# Reading an antibody interface, mutation by mutation

The starting design is an antibody Fv that sits against a Bacteroidota response regulator transcription factor, possibly just one domain of it. Every structure and outcome here is computed, and none is measured.

Target sequence: MSPEVLFSNREMEVLSLIAKGYRTYEMAEKLFISGKTIETHRKNLIHKSQVKNTAELIAFAHERGLL

Starting design: VH: QVQLQESGPGLVKPSETLSLTCTVSGGSIDFIVYDLGWIRQPPGKGLEWIGSISSSGRTYYNPSLKSRVTISVDTSKNQFSLKMNSMTAADTAVYYCARGQFLVSLFSPRPSSIVFPYWGQGTLVTVSS VL: QSALTQPPSVSGAPGQRVAISCTGSSANIGSDYSVHWYQQLPRTAPKLLIYGKNNRPSGVPDRFSGSQSGTSASLVITGLQPEDEADYFCQSRDEGEDVEVFGTGTKVTVL

Predicted starting complex, target first:
């Protein structure tokens, strides 16, 4: 059976904004958190998905119906 | 942190329409990855999923209730709502709003599962003449 | 199909093991949809207890565990404590209708 992951609320928000093409400072402004915190969420998304980079993360998310 | 709060009337007359609103704080519902749900619980009984809506506007309803349920979202107020027509005594229950999240399979593109980690406190709706 | 079947109640003494069954069908648990579990303390909202068959959210003690096989799932509580007295609900997804399905609920009584 394939392992399953649950993304946090903030991770899902960051994922959605990345998919819409927002840059880190724009996401930080919209979510009222620091750019460093945005990058932490991005890293956690990539780690939890076991993909290599943001582009693979977006492809992964589309394949799973998250986007 | 995400918090949900139900609001609406606690008493509804038979045959009338229930209208409830859930206000979300600590996160925007404008993001397409959320499923926002309504679940109810008759006193002393189990949980029944009523329906859910995504931020894109797609709705999913419990087939046994579908003919009389409408769920809608107002992103400008960070709220989503439940309307349920033709209320009867059997609809007396605590009504919860909840935010669903996808549980994602890592190595297989099988359908995502939805779990509800965030719930409102619930509001009792009594249907009585 | 409209609800997953659970025993209405189970009981145990402090320190004992109790198990709560959750029985579905080929359209939900039998289609390998993960079962989630919620704890509902008196007069409170449900709280996520177990997700994805056997994952515990932060703050949930390891004496709670889940398993799933065929068309059934089980929640096991070892080392039963007085604060575990609550209602417990399973949840799965029905394949053909994109419908979330909850169990009928089980009251755990600590003797």
């Amino acid at each position: 059976m394939s392992p399953e992951v649950l993304f946090s609320n903030r991770e899902m928000e960051v994922l959605s904004l990345i998919a819409k093409g927002y840059r880190t400072y724009e996401m930080a402004e919209k979510l009222f958190i620091s750019g460093k915190t945005i990058e932490t969420h991005r890293k956690n998304l990539i780690h939890k998905s076991q993909v290599k980079n943001t582009a693979e993360l977006i492809a992964f998310a589309h394949e799973r119906g998250l986007l | 942190q995400v918090q949900l709060q139900e609001s609406g009337p606690g008493l509804v007359k038979p045959s009338e329409t229930l209208s409830l609103t859930c206000t979300v704080s600590g996160g925007s519902i404008d993001f397409i990855v959320y499923d926002l749900g309504w679940i109810r619980q008759p006193p002393g009984k189990g949980l029944e999923w009523i329906g859910s809506i995504s931020s894109s506007g797609r709705t999913y309803y419990n087939p046994s209730l579908k003919s009389r349920v409408t769920i809608s979202v107002d992103t400008s107020k960070n709220q989503f709502s439940l309307k349920m027509n033709s209320m009867t005594a059997a609809d007396t229950a605590v009504y919860y709003c909840a935010r669903g999240q996808f549980l994602v399979s890592l190595f297989s593109p099988r359908p995502s599962s939805i779990v509800f980690p965030y719930w409102g406190q619930g509001t009792l709706v009594t249907v009585s003449s | 199909q409209s609800a997953l079947t659970q025993p209405p109640s189970v009981s145990g003494a402090p320190g004992q093991r109790v198990a709560i069954s959750c029985t579905g069908s080929s359209a939900n648990i039998g289609s390998d949809y993960s079962v989630h579990w919620y704890q509902q303390l008196p007069r409170t909202a449900p709280k996520l207890l177990i997700y994805g068959k056997n994952n515990r959210p932060s703050g949930v003690p390891d004496r709670f565990s889940g398993s799933q096989s065929g068309t059934s799932a089980s929640l096991v509580i070892t080392g039963l404590q007085p604060e575990d007295e609550a209602d417990y609900f399973c949840q799965s997804r029905d394949e053909g209708e994109d419908v979330e399905v909850f169990g009928t609920g089980t009251k755990v009584t600590v003797l």

Binder residues carry HC or LC, for heavy or light chain, and unprefixed residues belong to the target. Numbering runs sequentially along each chain.

CDR-H3 lies across both ends of the target sequence. HC V104 and HC L106 form backbone hydrogen bonds with V5 and P3, and both touch F60. CDR-H1 meets the helix bearing N9, M12, E13 and S16, while LC S34 hydrogen-bonds to E4. Each step is compared with the parent, the best design so far.

## 1. HC L106M

Does HC L106M give the target a stronger partner? No, it is predicted to give a weaker one.

In CDR-H3, the leucine rests against P3, V5, S49, Q50 and F60. Methionine yields no reliable pose, so its contacts are unknown, but a longer, more flexible chain may fit this site poorly.

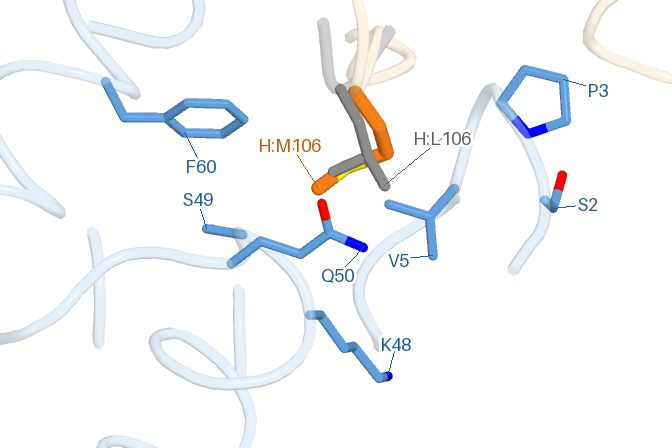
HC L106M near P3, V5, Q50 and F60, with the old side chain gray, the new one orange and target residues blue. These views use one predicted model apiece and draw its polar contacts as dashes; the discussion ignores those that don't recur across predictions.

## 2. HC F102H

What happens to affinity when HC F102H is introduced? Predicted affinity rises, and this becomes the parent.

This CDR-H3 phenylalanine touches L66, whereas histidine reaches M12 as well. HC P109 gains E63, although HC F107 loses Q50 and HC S112 loses its bond to R64. A smaller, more polar ring may settle better here.

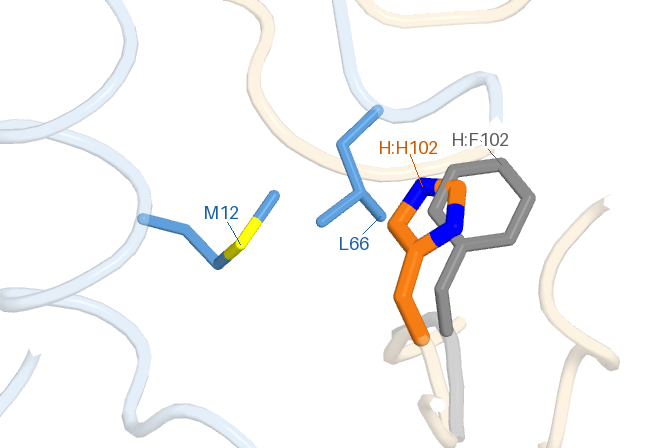
HC F102H beside M12 and L66.

## 3. HC Y34F and HC R110L

How does HC Y34F with HC R110L compare with the parent? It probably underperforms in the model.

The CDR-H1 tyrosine touches N9, and the CDR-H3 arginine grazes E4, E63 and R64. Neither replacement keeps a steady contact, and HC H102 loses M12 and L66. Removing either the hydroxyl or the positive charge could be responsible.

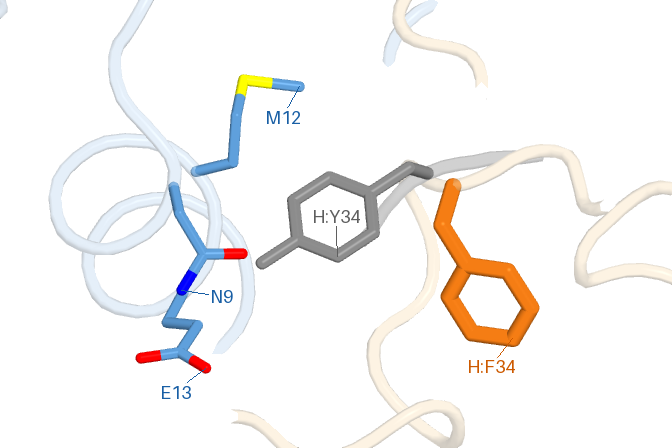
HC Y34F near N9, M12 and E13.

## 4. HC R110Y and HC P111I

Could HC R110Y with HC P111I tighten the hold on the target? No, the predicted hold is looser.

Both original residues only skim the target around R64, and the variant cannot be placed with confidence. Losing a charge near E4 and E63, or proline's restraint on the loop, might explain this.

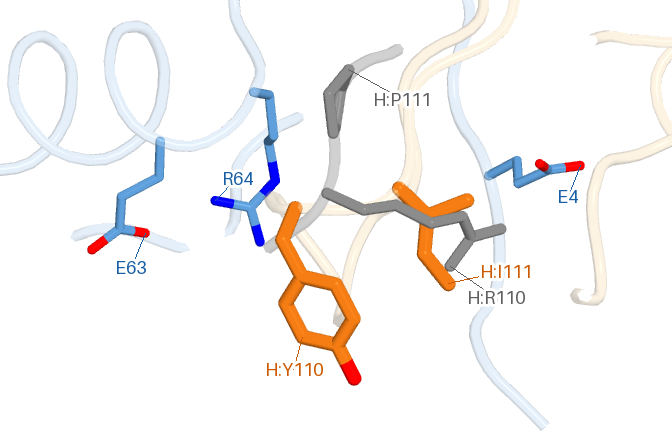
HC R110Y and HC P111I laid onto the parent's pose near E4, E63 and R64.

## 5. HC L103I and HC R110F

What is the expected effect of HC L103I with HC R110F? Binding is expected to diminish.

The CDR-H3 leucine lies against E4 and L6, and the variant's pose is uncertain. Isoleucine branches closer to the backbone and might disturb the neighbouring pairing with V5, but the arginine's removal could equally matter.

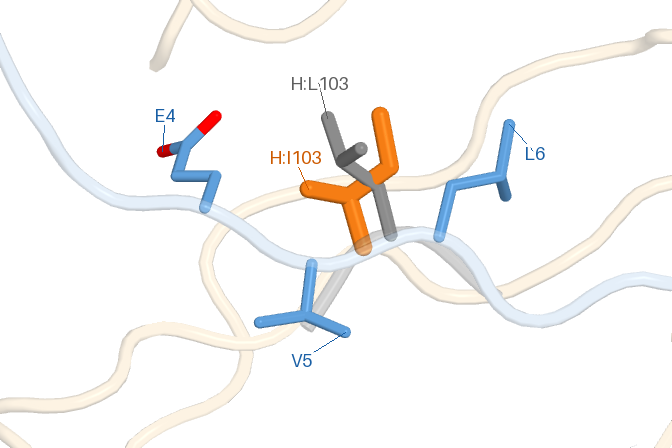
HC L103I beside E4, V5 and L6.

## 6. HC F31V

How does HC F31V alter the interaction? It leaves the predicted strength about the same, so the parent stays.

In the parent, this CDR-H1 ring leans on L17 and K30. Valine only brushes E13, K30 and L31, suggesting that the ring contributes little overall.

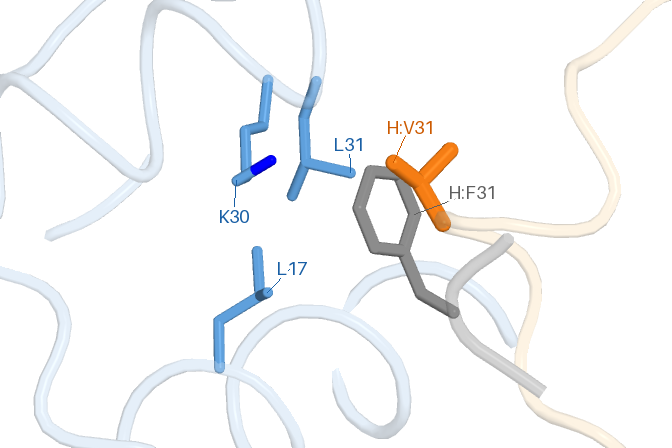
HC F31V near L17, K30 and L31.

## 7. HC F31V and HC L106V

Do HC F31V and HC L106V give the target a stronger partner? Yes, a stronger one is predicted, and both are carried forward.

HC V31 again makes only glancing contact. HC V106 gives up leucine's contacts with S49 and F60, keeps P3, V5 and Q50, and adds a backbone hydrogen bond to S2. HC F107 regains Q50.

Since HC F31V alone is neutral, the gain points to HC L106V. A shorter side chain may let the loop's backbone sit better against the target's N-terminus.

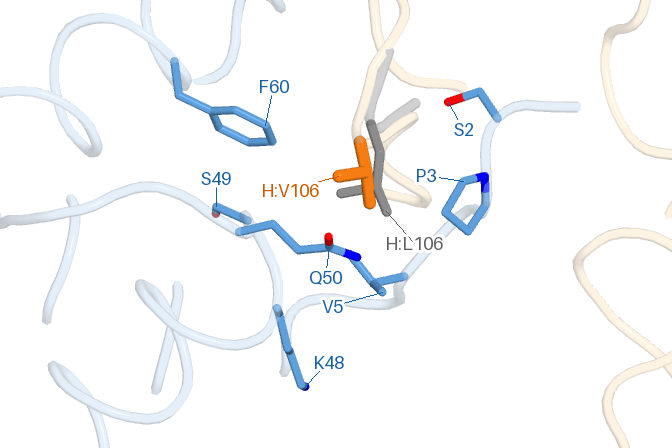
HC L106V among S2, P3, V5, Q50 and F60.

## 8. HC S108D and HC R110H

What happens to affinity with HC S108D and HC R110H? Computed affinity falls.

In CDR-H3, aspartate skims S2 and R64 just as serine does, while histidine loses arginine's fleeting contacts. The pose shifts, adding some CDR-H1 contacts but parting HC H102 from L66 and HC L103 from V5. A more negative loop may be unwelcome near E4 and E63.

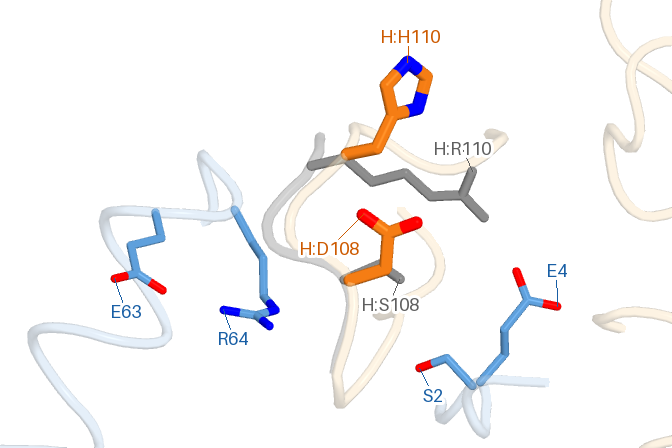
HC S108D and HC R110H near S2, E4, E63 and R64.

## 9. HC V104N and HC S112L

How does HC V104N with HC S112L compare with the parent? By prediction, it probably underperforms by a wide margin.

The valine nestles among F7, F60, R64 and L66, and the serine, also in CDR-H3, pairs backbones with R64. No dependable pose emerges for the variant. A polar amide plausibly suits that largely hydrophobic patch badly, though the added leucine may also interfere.

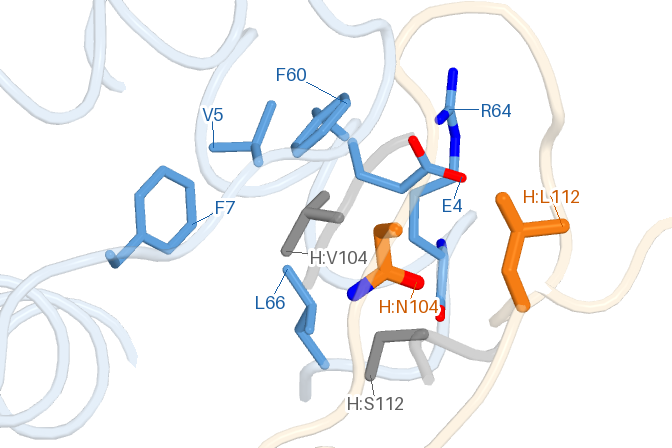
HC V104N and HC S112L near V5, F7, F60, R64 and L66.

## 10. HC V106L and LC S34N

Could HC V106L with LC S34N tighten the hold? No, the modelled hold is much looser.

In CDR-L1, asparagine preserves serine's hydrogen bond to E4. Leucine recovers S49 and F60, but hydrogen bonds to S2 disappear from HC positions 105, 106 and 107. This agrees with step 7, although the LC mutation may share the cost.

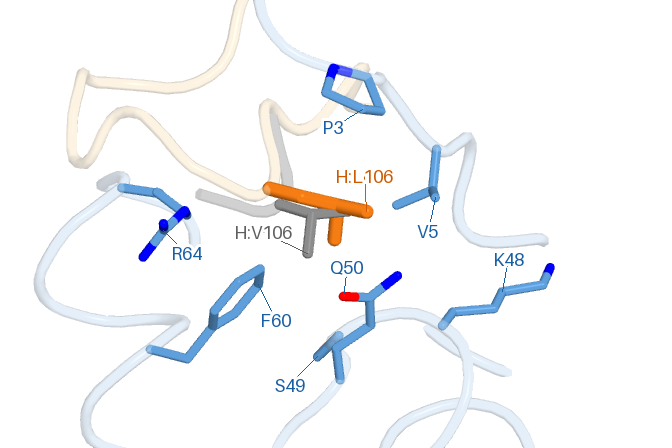
HC V106L near P3, V5, S49, Q50 and F60.

## 11. HC S105N and HC S108D

What effect is expected from HC S105N with HC S108D? They are expected to diminish binding.

HC S105 hydrogen-bonds to S2, whereas asparagine leans against P3 and E4 instead. HC D108 only grazes R64, and HC V106 also loses its bond to S2. The larger amide or the new charge may unsettle this part of CDR-H3.

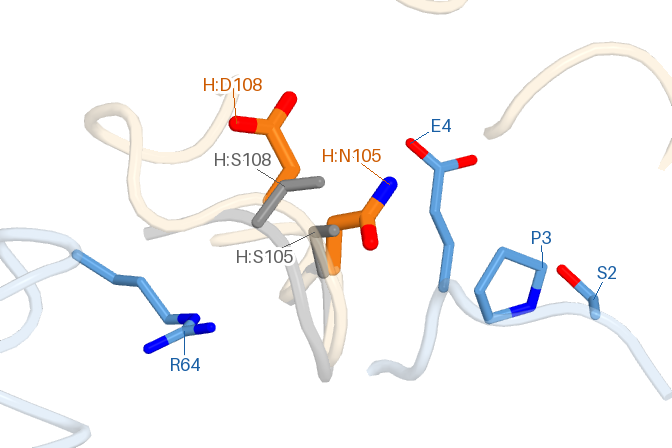
HC S105N and HC S108D near S2, P3, E4 and R64.

## 12. HC H102M and HC F107T

How do HC H102M and HC F107T alter the interaction? The predicted interaction is greatly diminished.

Methionine keeps L66 but loses the backbone bond that histidine makes with F7 in this parent. Phenylalanine covers S2, P3 and Q50 and bonds to S2 through its backbone, while threonine retains only P3. Either ring may help seat CDR-H3, and new contacts at HC V31 evidently do not compensate.

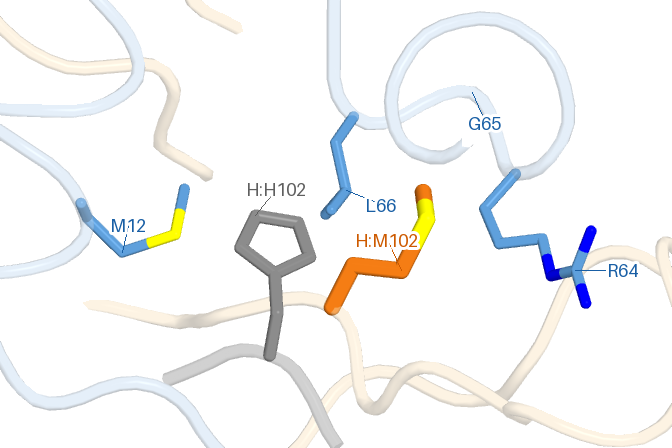
HC H102M near M12, G65 and L66.

## 13. HC V106E and HC P111Q

Do HC V106E and HC P111Q give the target a stronger partner? No, a far weaker one is predicted.

The variant has no trustworthy pose. Glutamate would put a charge where valine meets nonpolar P3 and V5, and glutamine could loosen the loop near R64. Their effects cannot be separated.

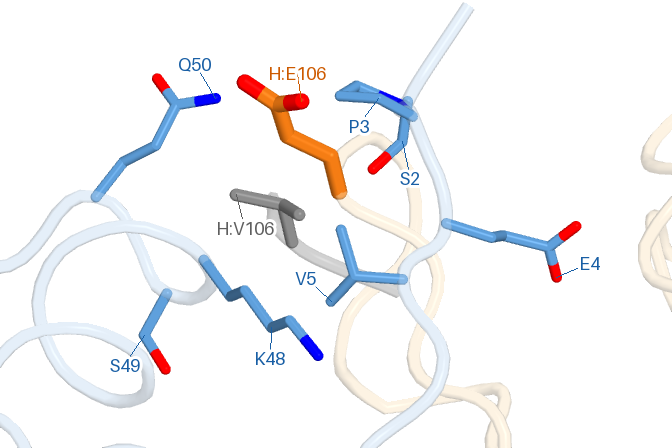
HC V106E laid onto the parent's pose near P3, V5 and Q50.

## 14. HC V33Y and HC P109Y

What happens to affinity with HC V33Y and HC P109Y? Predicted affinity falls sharply.

In CDR-H1, valine's contact with E13 gives way to faint tyrosine contacts along that helix. In CDR-H3, tyrosine touches E63 as proline does. HC R99 loses its packing with N9, and HC V104 loses R64. Bulk or altered loop shape may matter, but these contacts do not fully explain so large a drop.

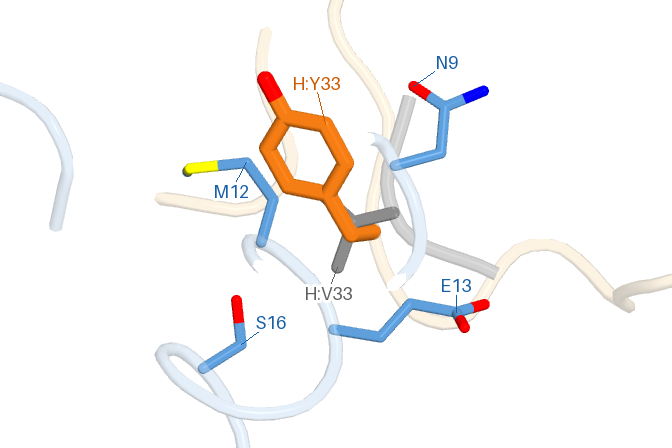
HC V33Y near N9, M12, E13 and S16.

## 15. HC V33G and HC D35R

How does HC V33G with HC D35R compare with the parent? In the model it probably outperforms it by far, and it becomes the parent.

Glycine trades valine's E13 contact for a backbone hydrogen bond with L66. Aspartate has no steady contact, but arginine bonds to the backbone of G65. HC D30 gains a salt bridge with K20 and HC V31 meets M12, while a few CDR-H3 contacts lapse.

Glycine may let CDR-H1 approach the target's C-terminus, while arginine supplies a long hydrogen-bond donor. The credit belongs to the pair.

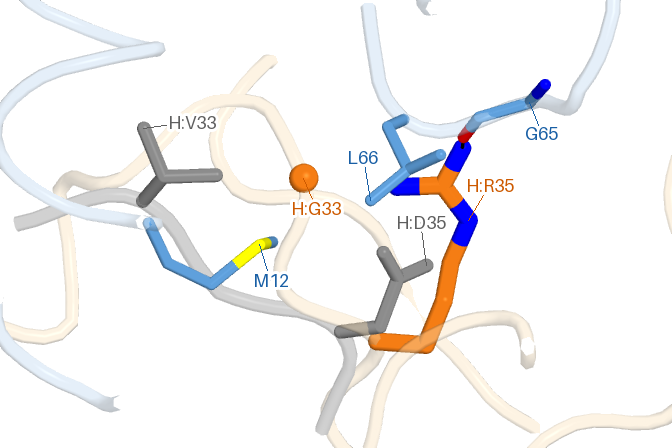
HC V33G and HC D35R near M12, G65 and L66, with the old binder laid onto the new pose.

## 16. HC Y34L and HC P117K

Could HC Y34L with HC P117K tighten the hold? No, a looser hold is predicted.

The tyrosine now rests on M12, which leucine scarcely reaches. In CDR-H3, lysine loses proline's slight contact with L6, and HC H102 and HC P111 lose G65. Tyrosine may be preferred, as in step 3, but neither step isolates it.

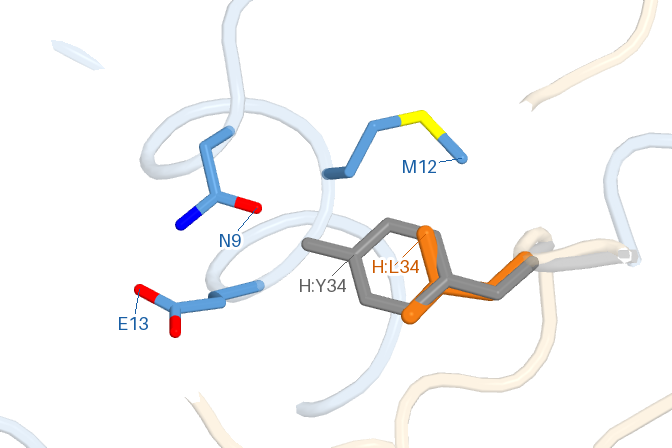
HC Y34L near N9, M12 and E13.

## 17. HC D30F and HC R35V

What is the expected effect of HC D30F with HC R35V? Binding is expected to diminish greatly.

The salt bridge to K20 and the hydrogen bond to G65 both vanish, and neither hydrophobic replacement finds a steady contact. HC V31 also leaves M12, E13 and S16. These polar links probably help anchor CDR-H1, though their separate contributions are unknown.

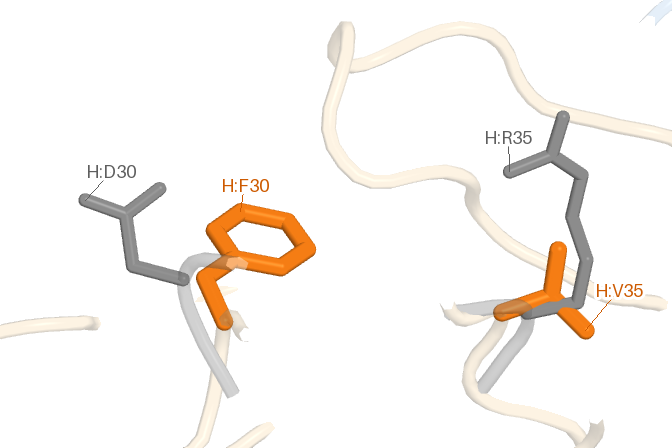
HC D30F and HC R35V, with the old binder laid onto the new pose and no target residue close enough to draw.

## What this target wants

The best design comes from step 15 and carries HC F31V, V33G, D35R, F102H and L106V. It is predicted to bind far better than the start, with a confidently modelled interface.

Final design: VH: QVQLQESGPGLVKPSETLSLTCTVSGGSIDVIGYRLGWIRQPPGKGLEWIGSISSSGRTYYNPSLKSRVTISVDTSKNQFSLKMNSMTAADTAVYYCARGQHLVSVFSPRPSSIVFPYWGQGTLVTVSS VL: QSALTQPPSVSGAPGQRVAISCTGSSANIGSDYSVHWYQQLPRTAPKLLIYGKNNRPSGVPDRFSGSQSGTSASLVITGLQPEDEADYFCQSRDEGEDVEVFGTGTKVTVL

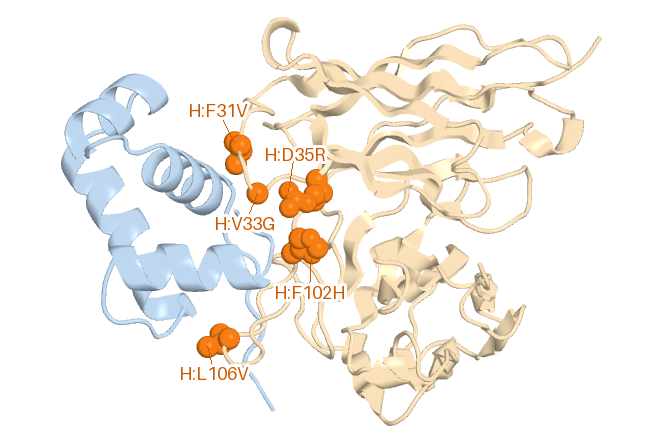
The final complex, with the target pale blue, the binder pale orange and side chains that differ from the start as orange spheres.

The predictions favor a CDR-H3 whose backbone pairs with P3 and V5 and bonds to S2 and R64. The clearest single preferences are valine over leucine at HC 106 and histidine over phenylalanine at HC 102. Paired mutations also support keeping nonpolar HC V104 against F7, F60 and L66, small polar HC S105 beside S2, and aromatic HC F107 over P3 and Q50.

In CDR-H1, the predictions favor HC G33 and HC R35 together against G65 and L66, acidic HC D30 opposite K20, and probably HC Y34 on M12. HC 31 does not appear to need a ring.

They disfavor longer side chains at HC 106 and, on evidence from pairs only, polar residues at HC 104, bulk at HC 33, aspartate at HC 108, and replacing HC R110 or the CDR-H3 prolines.